Our target is the small subunit of acetolactate synthase from Permianibacter, or possibly one domain of it. The site we're looking at consists mostly of beta strands, together with some helix and loop residues.

Here is the target sequence: MESVMFLTVRNNEGALERLLRVTRHRGFAVQSLQVQNSRSQDIYDVTLRLTGERATENLSRQLGKLVDVMSVNAVAEPMLLRSAV

And here is our starting binder, a nanobody of 114 residues: QVQLQESGGGLVQAGGSLRLSCAASGSISSSYLMGWYRQAPGKQREFVAISFGSTTIYAGSVKGRFTISRDNAKNTVYLQMNSLEPEDTAVYYCNVARRFDQYWGQGTQVTVSA

Predicted structure:
């Protein structure tokens, strides 16, 4: 199952490292990580593409508990073969 | 509380184009993430396009045909849909997310005939 997570993350020292550590600890493989400074330079806009065997709701809650994380939104990619009913 | 109003849906022949609009009202003008989802009859709602910061993301099935854009001054997001196919027939929903809150529009029907 592939998912994309969109996060806004405060640019604190170690923030990206903590985000990735939680993600891996919860059993998700990171396929890609895109990070850009937002217009305010103090905030990262993060796009995280993941694979895993479970839905991302628990991961979203855990990432949202990080002091660095200001928002979390997750989207599952369309399922090509599952829609062939 | 945020109200979202979609417009621009309708009936179109395959190969045609439509442009959807979604205007956000109220106090949501500082929202970061705006996007479009769709739901065909008997199927789950699926992601179509998202605008987040300087990033745009498209579902594989629409990449190259659909373009999301936004006018931040008007808190409006657009979806330009080109080369429409019957499989694009669905109710299209606007979504705005800020922090941990999500807001949805009522949906606009897009029907693509052969």
């Amino acid at each position: 199952m592939e998912s994309v997570m969109f996060l806004t993350v405060r640019n604190n020292e170690g923030a990206l490292e903590r985000l990735l550590r939680v993600t891996r600890h919860r059993g998700f493989a990171v396929q890609s990580l895109q990070v850009q400074n937002s217009r305010s330079q103090d905030i990262y806009d993060v796009t995280l593409r993941l694979t895993g065997e479970r839905a991302t709701e628990n991961l979203s809650r855990q990432l949202g508990k990080l002091v660095d994380v200001m928002s979390v939104n997750a989207v599952a990619e369309p399922m090509l073969l599952r829609s062939a009913v | 509380q945020v109200q979202l109003q979609e417009s621009g849906g309708g009936l179109v022949q395959a190969g045609g184009s439509l442009r959807l609009s979604c205007a956000a009202s109220g106090s949501i003008s500082s929202s970061y993430l705006m996007g479009w989802y769709r739901q065909a009859p008997g199927k789950q709602r699926e992601f179509v396009a998202i605008s987040f910061g300087s990033t745009t993301i498209y579902a594989g099935s629409v990449k190259g045909r659909f373009t999301i854009s936004r006018d931040n001054a008007k808190n409006t997001v657009y979806l330009q849909m080109n080369s429409l196919e019957p499989e694009d027939t669905a109710v299209y929903y606007c979504n705005v997310a800020r922090r941990f809150d999500q807001y949805w529009g009522q949906g606009t029907q897009v029907t693509v005939s052969a």

Numbering runs sequentially along each chain, without any antibody scheme. Every structure here, and every gain, loss or tie in binding, is computed rather than measured. We compare each mutant with the baseline, meaning the best design so far. At first that is the starting nanobody, which has no reliable placement on the target.

## Mutant 1: I50K and S54K

With I50K and S54K, both in CDR2, the binder's predicted hold on the target is weaker. These substitutions add two positive charges, one in place of a hydrophobic side chain. Neither design docks convincingly, so we have no contacts to explain the decline, and the baseline stays.

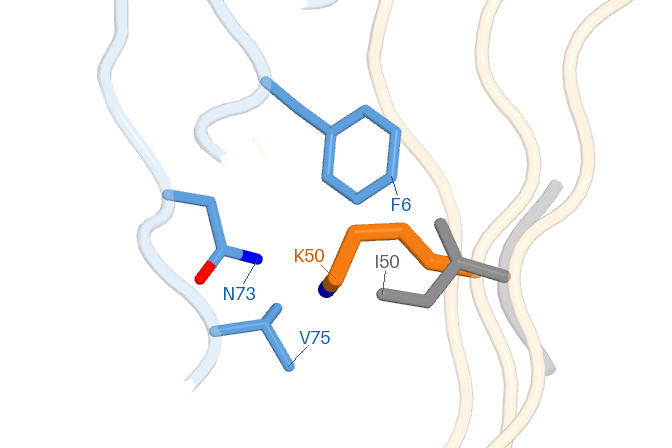
Here we see binder I50K beside target F6, N73 and V75, with the old side chain gray, the new one orange and target residues blue. In every panel, a dashed line is a polar contact in that particular model; the discussion ignores those that don't recur across predictions.

## Mutant 2: S30G and S54G

Combining S30G in CDR1 with S54G in CDR2 leaves predicted affinity about the same. Glycine removes a hydroxyl and loosens the backbone at each position, but the binder's placement remains uncertain. We keep neither substitution.

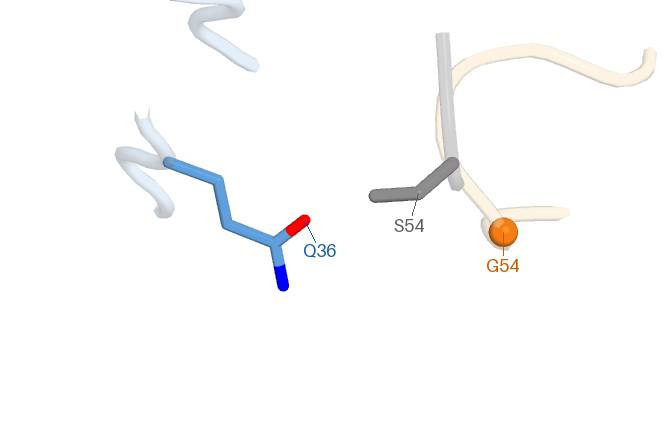
This is binder S54G, with target Q36.

## Mutant 3: L33P and R99G

A pair of loop substitutions, L33P in CDR1 and R99G in CDR3, greatly strengthens predicted binding. We now have a credible pose. Binder P33 rests against target F6 and N73, while the backbone of binder G99 hydrogen-bonds to target N73 and to the backbone of A74.

Proline may stiffen its loop, and glycine may let CDR3 approach the target strand, though we can't separate their contributions. Both enter the baseline.

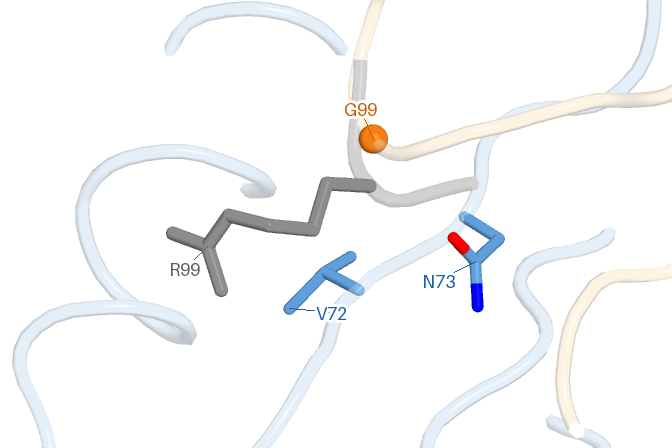
Binder R99G appears with target V72 and N73, the old binder laid onto the new pose.

## Mutant 4: F52L and I57N

The mutant with F52L and I57N in CDR2 should, by prediction, bind about as well as the baseline. Binder F52 lies against target F6, L7, T8 and D45; the smaller leucine retains F6 and D45. Binder N57 touches target F6, as isoleucine does.

The pose also shifts. Binder S54 trades its hydrogen bond with target Q36 for one from its backbone to D45, and binder T55 meets Q36, perhaps compensating for the lost packing. The baseline stands.

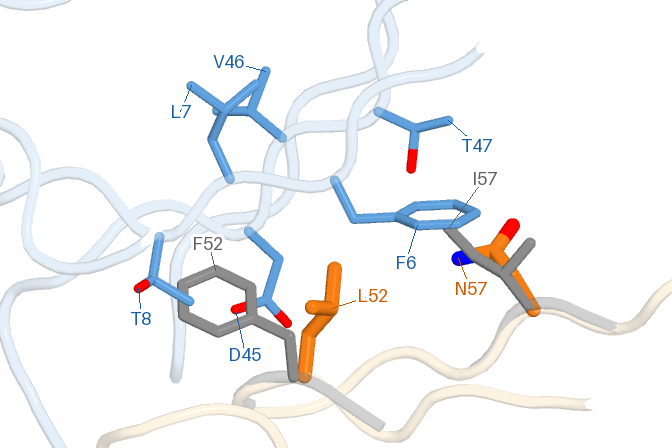
Binder F52L and I57N are shown with target F6, L7, T8 and D45, the old binder superimposed on the new pose.

## Mutant 5: S54R and A97I

For S54R with A97I, we'd expect binding to be stronger than the baseline's. In CDR3, alanine only grazes target N73 and A74, whereas isoleucine packs against both, plus F6 and V75, plausibly filling spare room. Binder position 54 exchanges its hydrogen bond to target Q36 for one from its backbone to D45.

Binder S31 and Y32 also engage target N73, although binder Y37 and I57 lose packing and Q102 loses a hydrogen bond. We carry both substitutions forward.

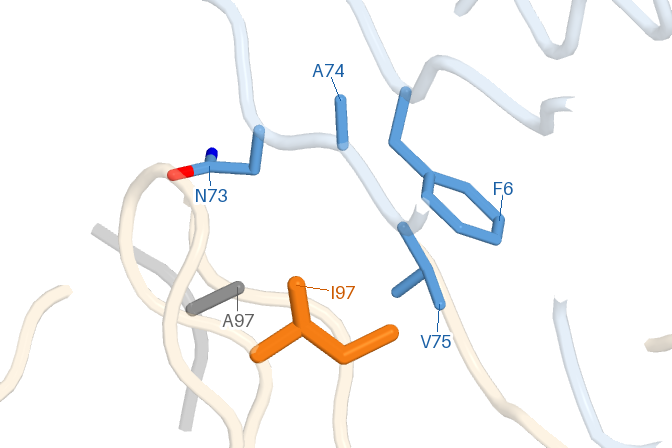
Here is binder A97I among target F6, N73, A74 and V75.

## Mutant 6: I50P and R54Y

With I50P and R54Y, the computed strength of binding shrinks sharply. Binder I50 leans on target F6, but proline makes no lasting contact and may distort the backbone. Binder Y54 lies against target S38, giving up the backbone hydrogen bond to D45, and binder Y32 leaves target N73. Either substitution could be responsible, and we drop both.

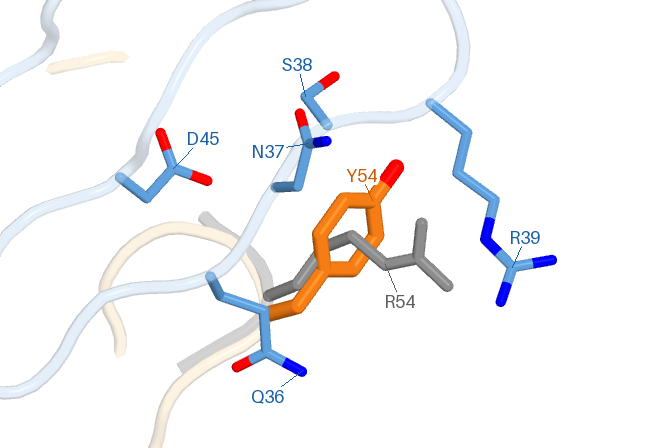
We see binder R54Y with target Q36, N37, S38, R39 and D45.

## Mutant 7: S31T and F52D

In the S31T and F52D mutant, the binder's modelled hold is far weaker. No dependable pose remains. In the baseline, binder S31 bonds through its backbone to target N73, and binder F52 covers target F6, L7, T8 and D45. Aspartate would put a negative charge near both that hydrophobic surface and the acidic D45, a likely mismatch, though threonine may contribute too.

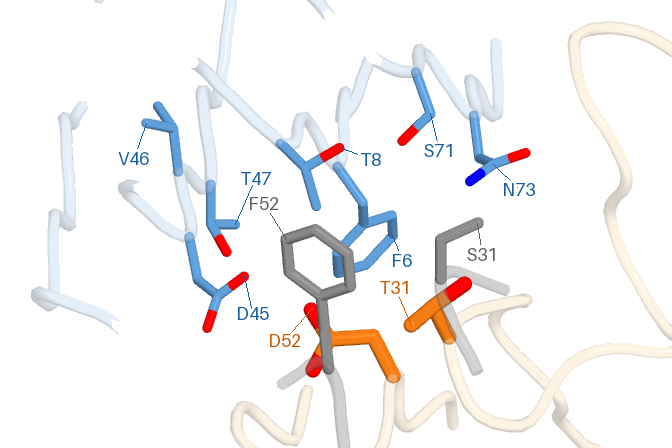
Binder F52D and S31T are drawn with target F6, T8, D45 and N73.

## Mutant 8: P33E and I97N

Together, P33E and I97N severely compromise predicted affinity. Binder P33 and I97 both press against target F6 and N73 in the baseline, and the mutant can't be placed with confidence. Burying charged or polar groups beside a phenyl ring is costly, which may be why. We set this pair aside.

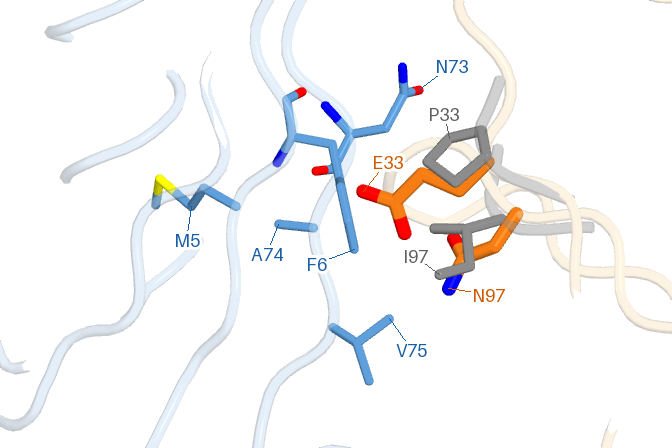
Binder I97N and P33E appear near target F6, N73 and V75, with the mutant laid onto the earlier pose.

## Mutant 9: P33R and F100V

Substitutions in CDR1 and CDR3, P33R and F100V, greatly weaken predicted binding. Again there is no trustworthy pose. The ring of binder F100 reaches target E57, S60 and A74, a span valine is probably too short for. Arginine, meanwhile, brings bulk and charge where compact proline meets target F6 and N73. We keep the baseline.

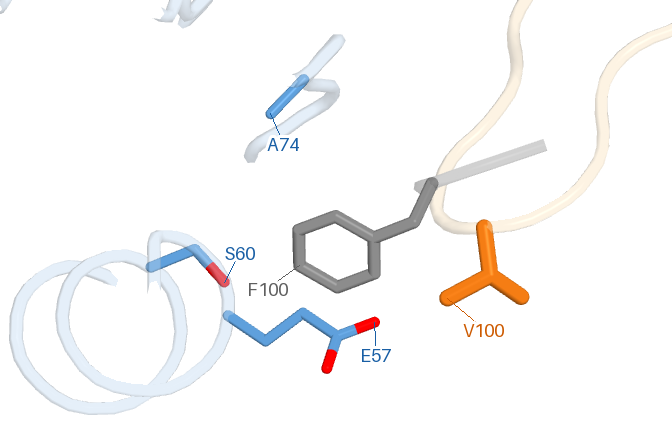
Binder F100V is shown with target E57, S60 and A74, the mutant superimposed on the earlier pose.

## Mutant 10: S31N and Q102N

The S31N and Q102N mutant is predicted to bind less tightly than the baseline. Binder N31 touches target T8 instead of bonding through its backbone to N73, and binder Y32 loses N73 too. Binder Q102 packs against target V75, but the shorter asparagine only brushes A74 and A76. New contacts from binder R54 and I57 apparently don't make up for this looser grip on the strand.

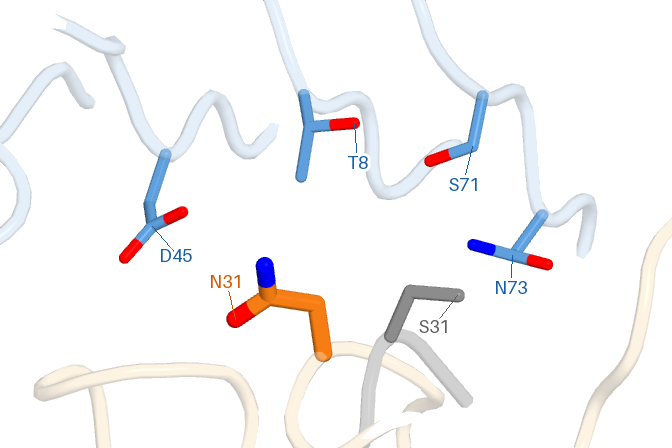
This view shows binder S31N with target T8, D45, S71 and N73.

## Mutant 11: F52D and G53T

For F52D with G53T, we'd expect binding to be much weaker than the baseline's. The binder no longer docks convincingly. This second loss with aspartate supports the idea that position 52 needs a hydrophobic side chain. Still, binder G53, which scarcely reaches target D45, may permit a turn that threonine resists.

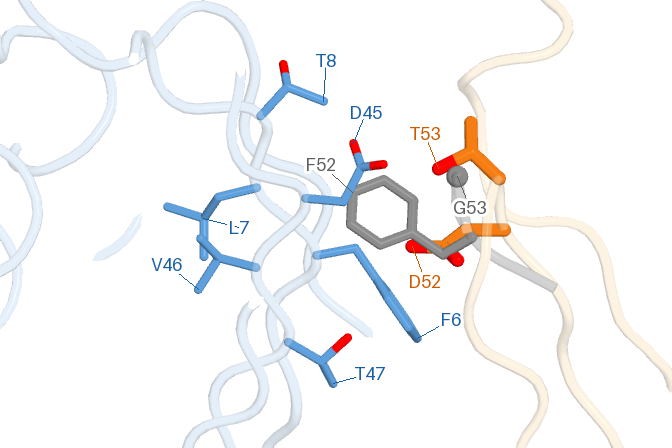
Binder F52D and G53T are pictured beside target F6, L7, T8 and D45.

## Mutant 12: R54Q and I97V

With R54Q and I97V, the predicted strength of binding persists at about the same level. Binder Q54 hydrogen-bonds to the backbone of target N37, replacing the link to D45. Binder V97 keeps target N73, A74 and V75 but loses F6, and binder Y32 loses N73. So a smaller branched side chain seems acceptable at 97, and charge seems dispensable at 54. Our baseline is unchanged.

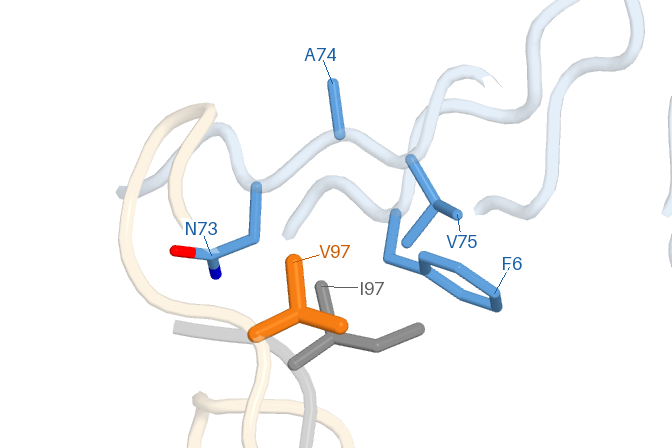
Here is binder I97V with target F6, N73, A74 and V75.

## Mutant 13: P33L and R54S

In the P33L and R54S mutant, which restores two starting residues, the binder's computed hold is much weaker. Yet leucine still touches target F6 and N73, and serine contacts target S38 and hydrogen-bonds to D45, so local contacts explain little.

Elsewhere, binder T55 gains a bond to target D45, but binder Y32 and I97 lose N73, and binder I50 loses F6. Perhaps proline helps organize the surrounding packing.

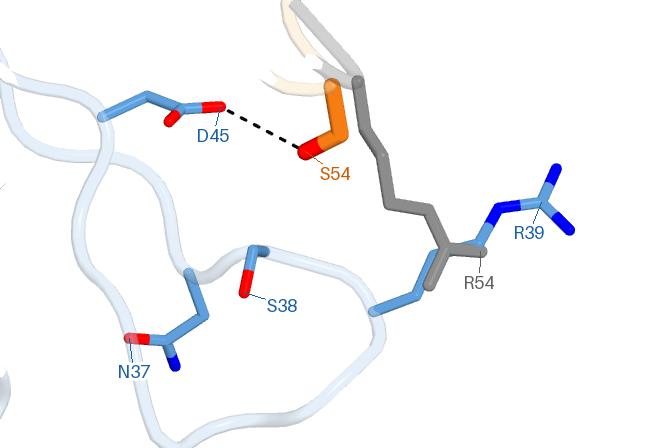
Binder R54S appears with target N37, S38, R39 and D45, the old binder laid onto the new pose.

## Mutant 14: F52L and R98P

Pairing F52L with R98P badly compromises modelled affinity. No reliable pose survives. Leucine at 52 is tolerated in mutant 4, albeit in another background, so suspicion falls on proline. Binder R98 hardly touches target N73, but it sits between binder I97 and G99, and constraining the backbone there could displace both.

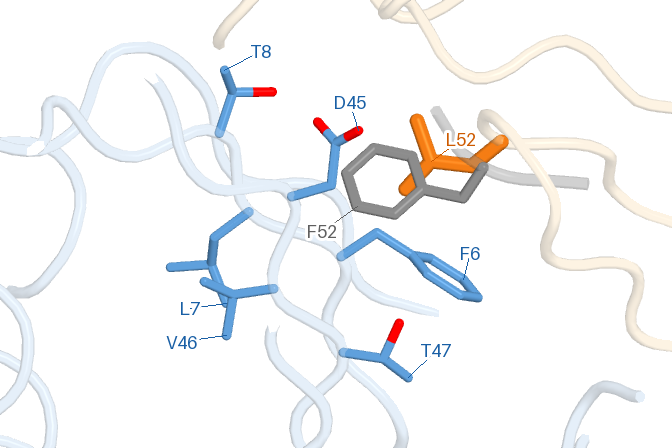
We see binder F52L against target F6, L7, T8 and D45.

## Mutant 15: T55Q and I57F

Two CDR2 substitutions, T55Q and I57F, strengthen predicted binding. Both old side chains only skim the target. The longer glutamine packs against target Q34 and Q36 and hydrogen-bonds to T47 and the backbone of D45. Phenylalanine settles on target Q34 and T47, and binder R54 gains a bond to the backbone of target N37. Extra reach seems to suit these polar strands, and both substitutions join the baseline.

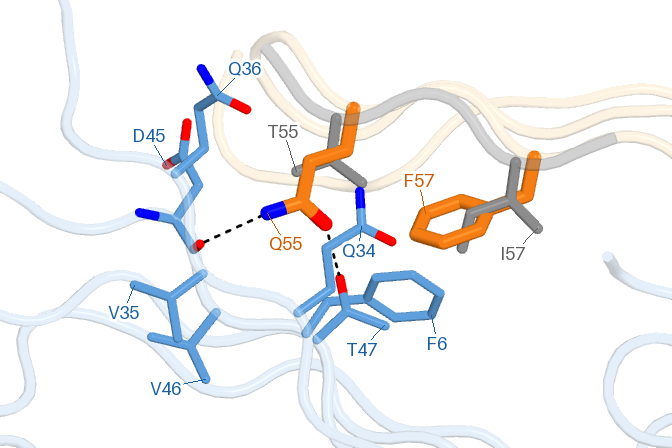
Binder T55Q and I57F are shown with target Q34, Q36, D45 and T47.

## Mutant 16: I97M and F100R

The I97M and F100R mutant is expected to bind far less tightly than the baseline. Methionine retains only target N73, losing F6, A74 and V75. Binder F100 packs against target T56, E57, S60 and A74, whereas arginine merely grazes S60, R61 and V72, possibly repelled by R61.

The pose shifts, with some contacts gained, but binder S31 and P33 lose their links to target N73. We keep neither substitution.

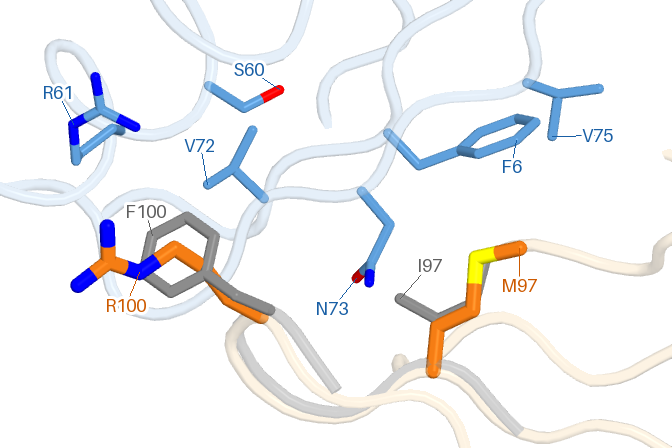
Binder F100R and I97M appear with target F6, S60, R61 and N73, the old binder superimposed on the new pose.

## Mutant 17: F52I and F100Y

For F52I with F100Y, we'd expect binding to be far weaker than the baseline's. These look conservative, yet the binder's placement becomes uncertain. Branched isoleucine may fit poorly where a flat ring meets target F6 and T8, or tyrosine's hydroxyl may crowd the target helix around T56 and S60. We can't tell which.

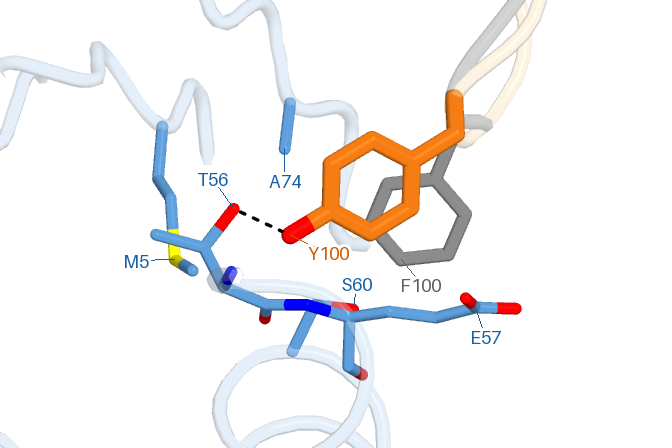
This is binder F100Y with target M5, T56, E57, S60 and A74.

## What this target wants

Our best design is mutant 15, carrying L33P, S54R, T55Q, I57F, A97I and R99G. Its predicted binding is far better than the starting nanobody's, with moderate confidence in the interface.

Here is its sequence: QVQLQESGGGLVQAGGSLRLSCAASGSISSSYPMGWYRQAPGKQREFVAISFGRQTFYAGSVKGRFTISRDNAKNTVYLQMNSLEPEDTAVYYCNVIRGFDQYWGQGTQVTVSA

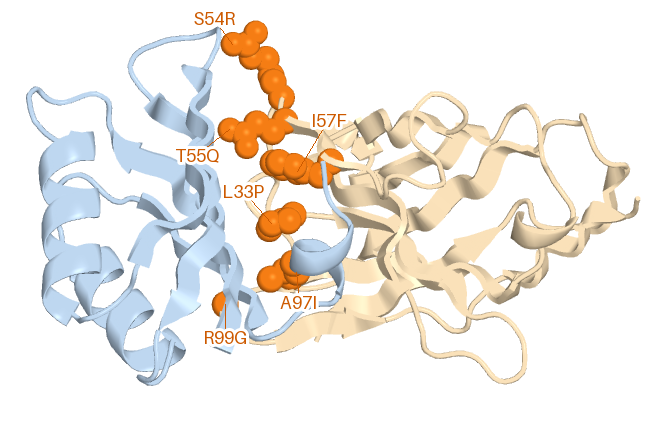
The whole final complex shows the target in pale blue and the binder in pale orange, with side chains that differ from the start as orange spheres.

Because substitutions come in pairs, preferences at single positions are inferences. The predictions favor hydrophobic packing around target F6 and N73: proline at binder position 33, isoleucine at 50, phenylalanine at 52, where leucine passes in one setting, and isoleucine or valine at 97. They also favor backbone hydrogen bonds from binder S31 and G99 to the strand carrying target N73, and phenylalanine at binder position 100 against the target helix.

Toward target Q34, Q36 and T47, they favor a long polar side chain at binder position 55 together with an aromatic one at 57, while 54 accepts arginine or glutamine. Binder F47, Y58, G60 and K63 contact the target's C-terminal end, though no mutant tests them.

What the predictions would have us avoid is charge at binder positions 33, 50, 52 and 100, proline at 50 or 98, and the assumption that a similar side chain will fit just as well in this closely packed center.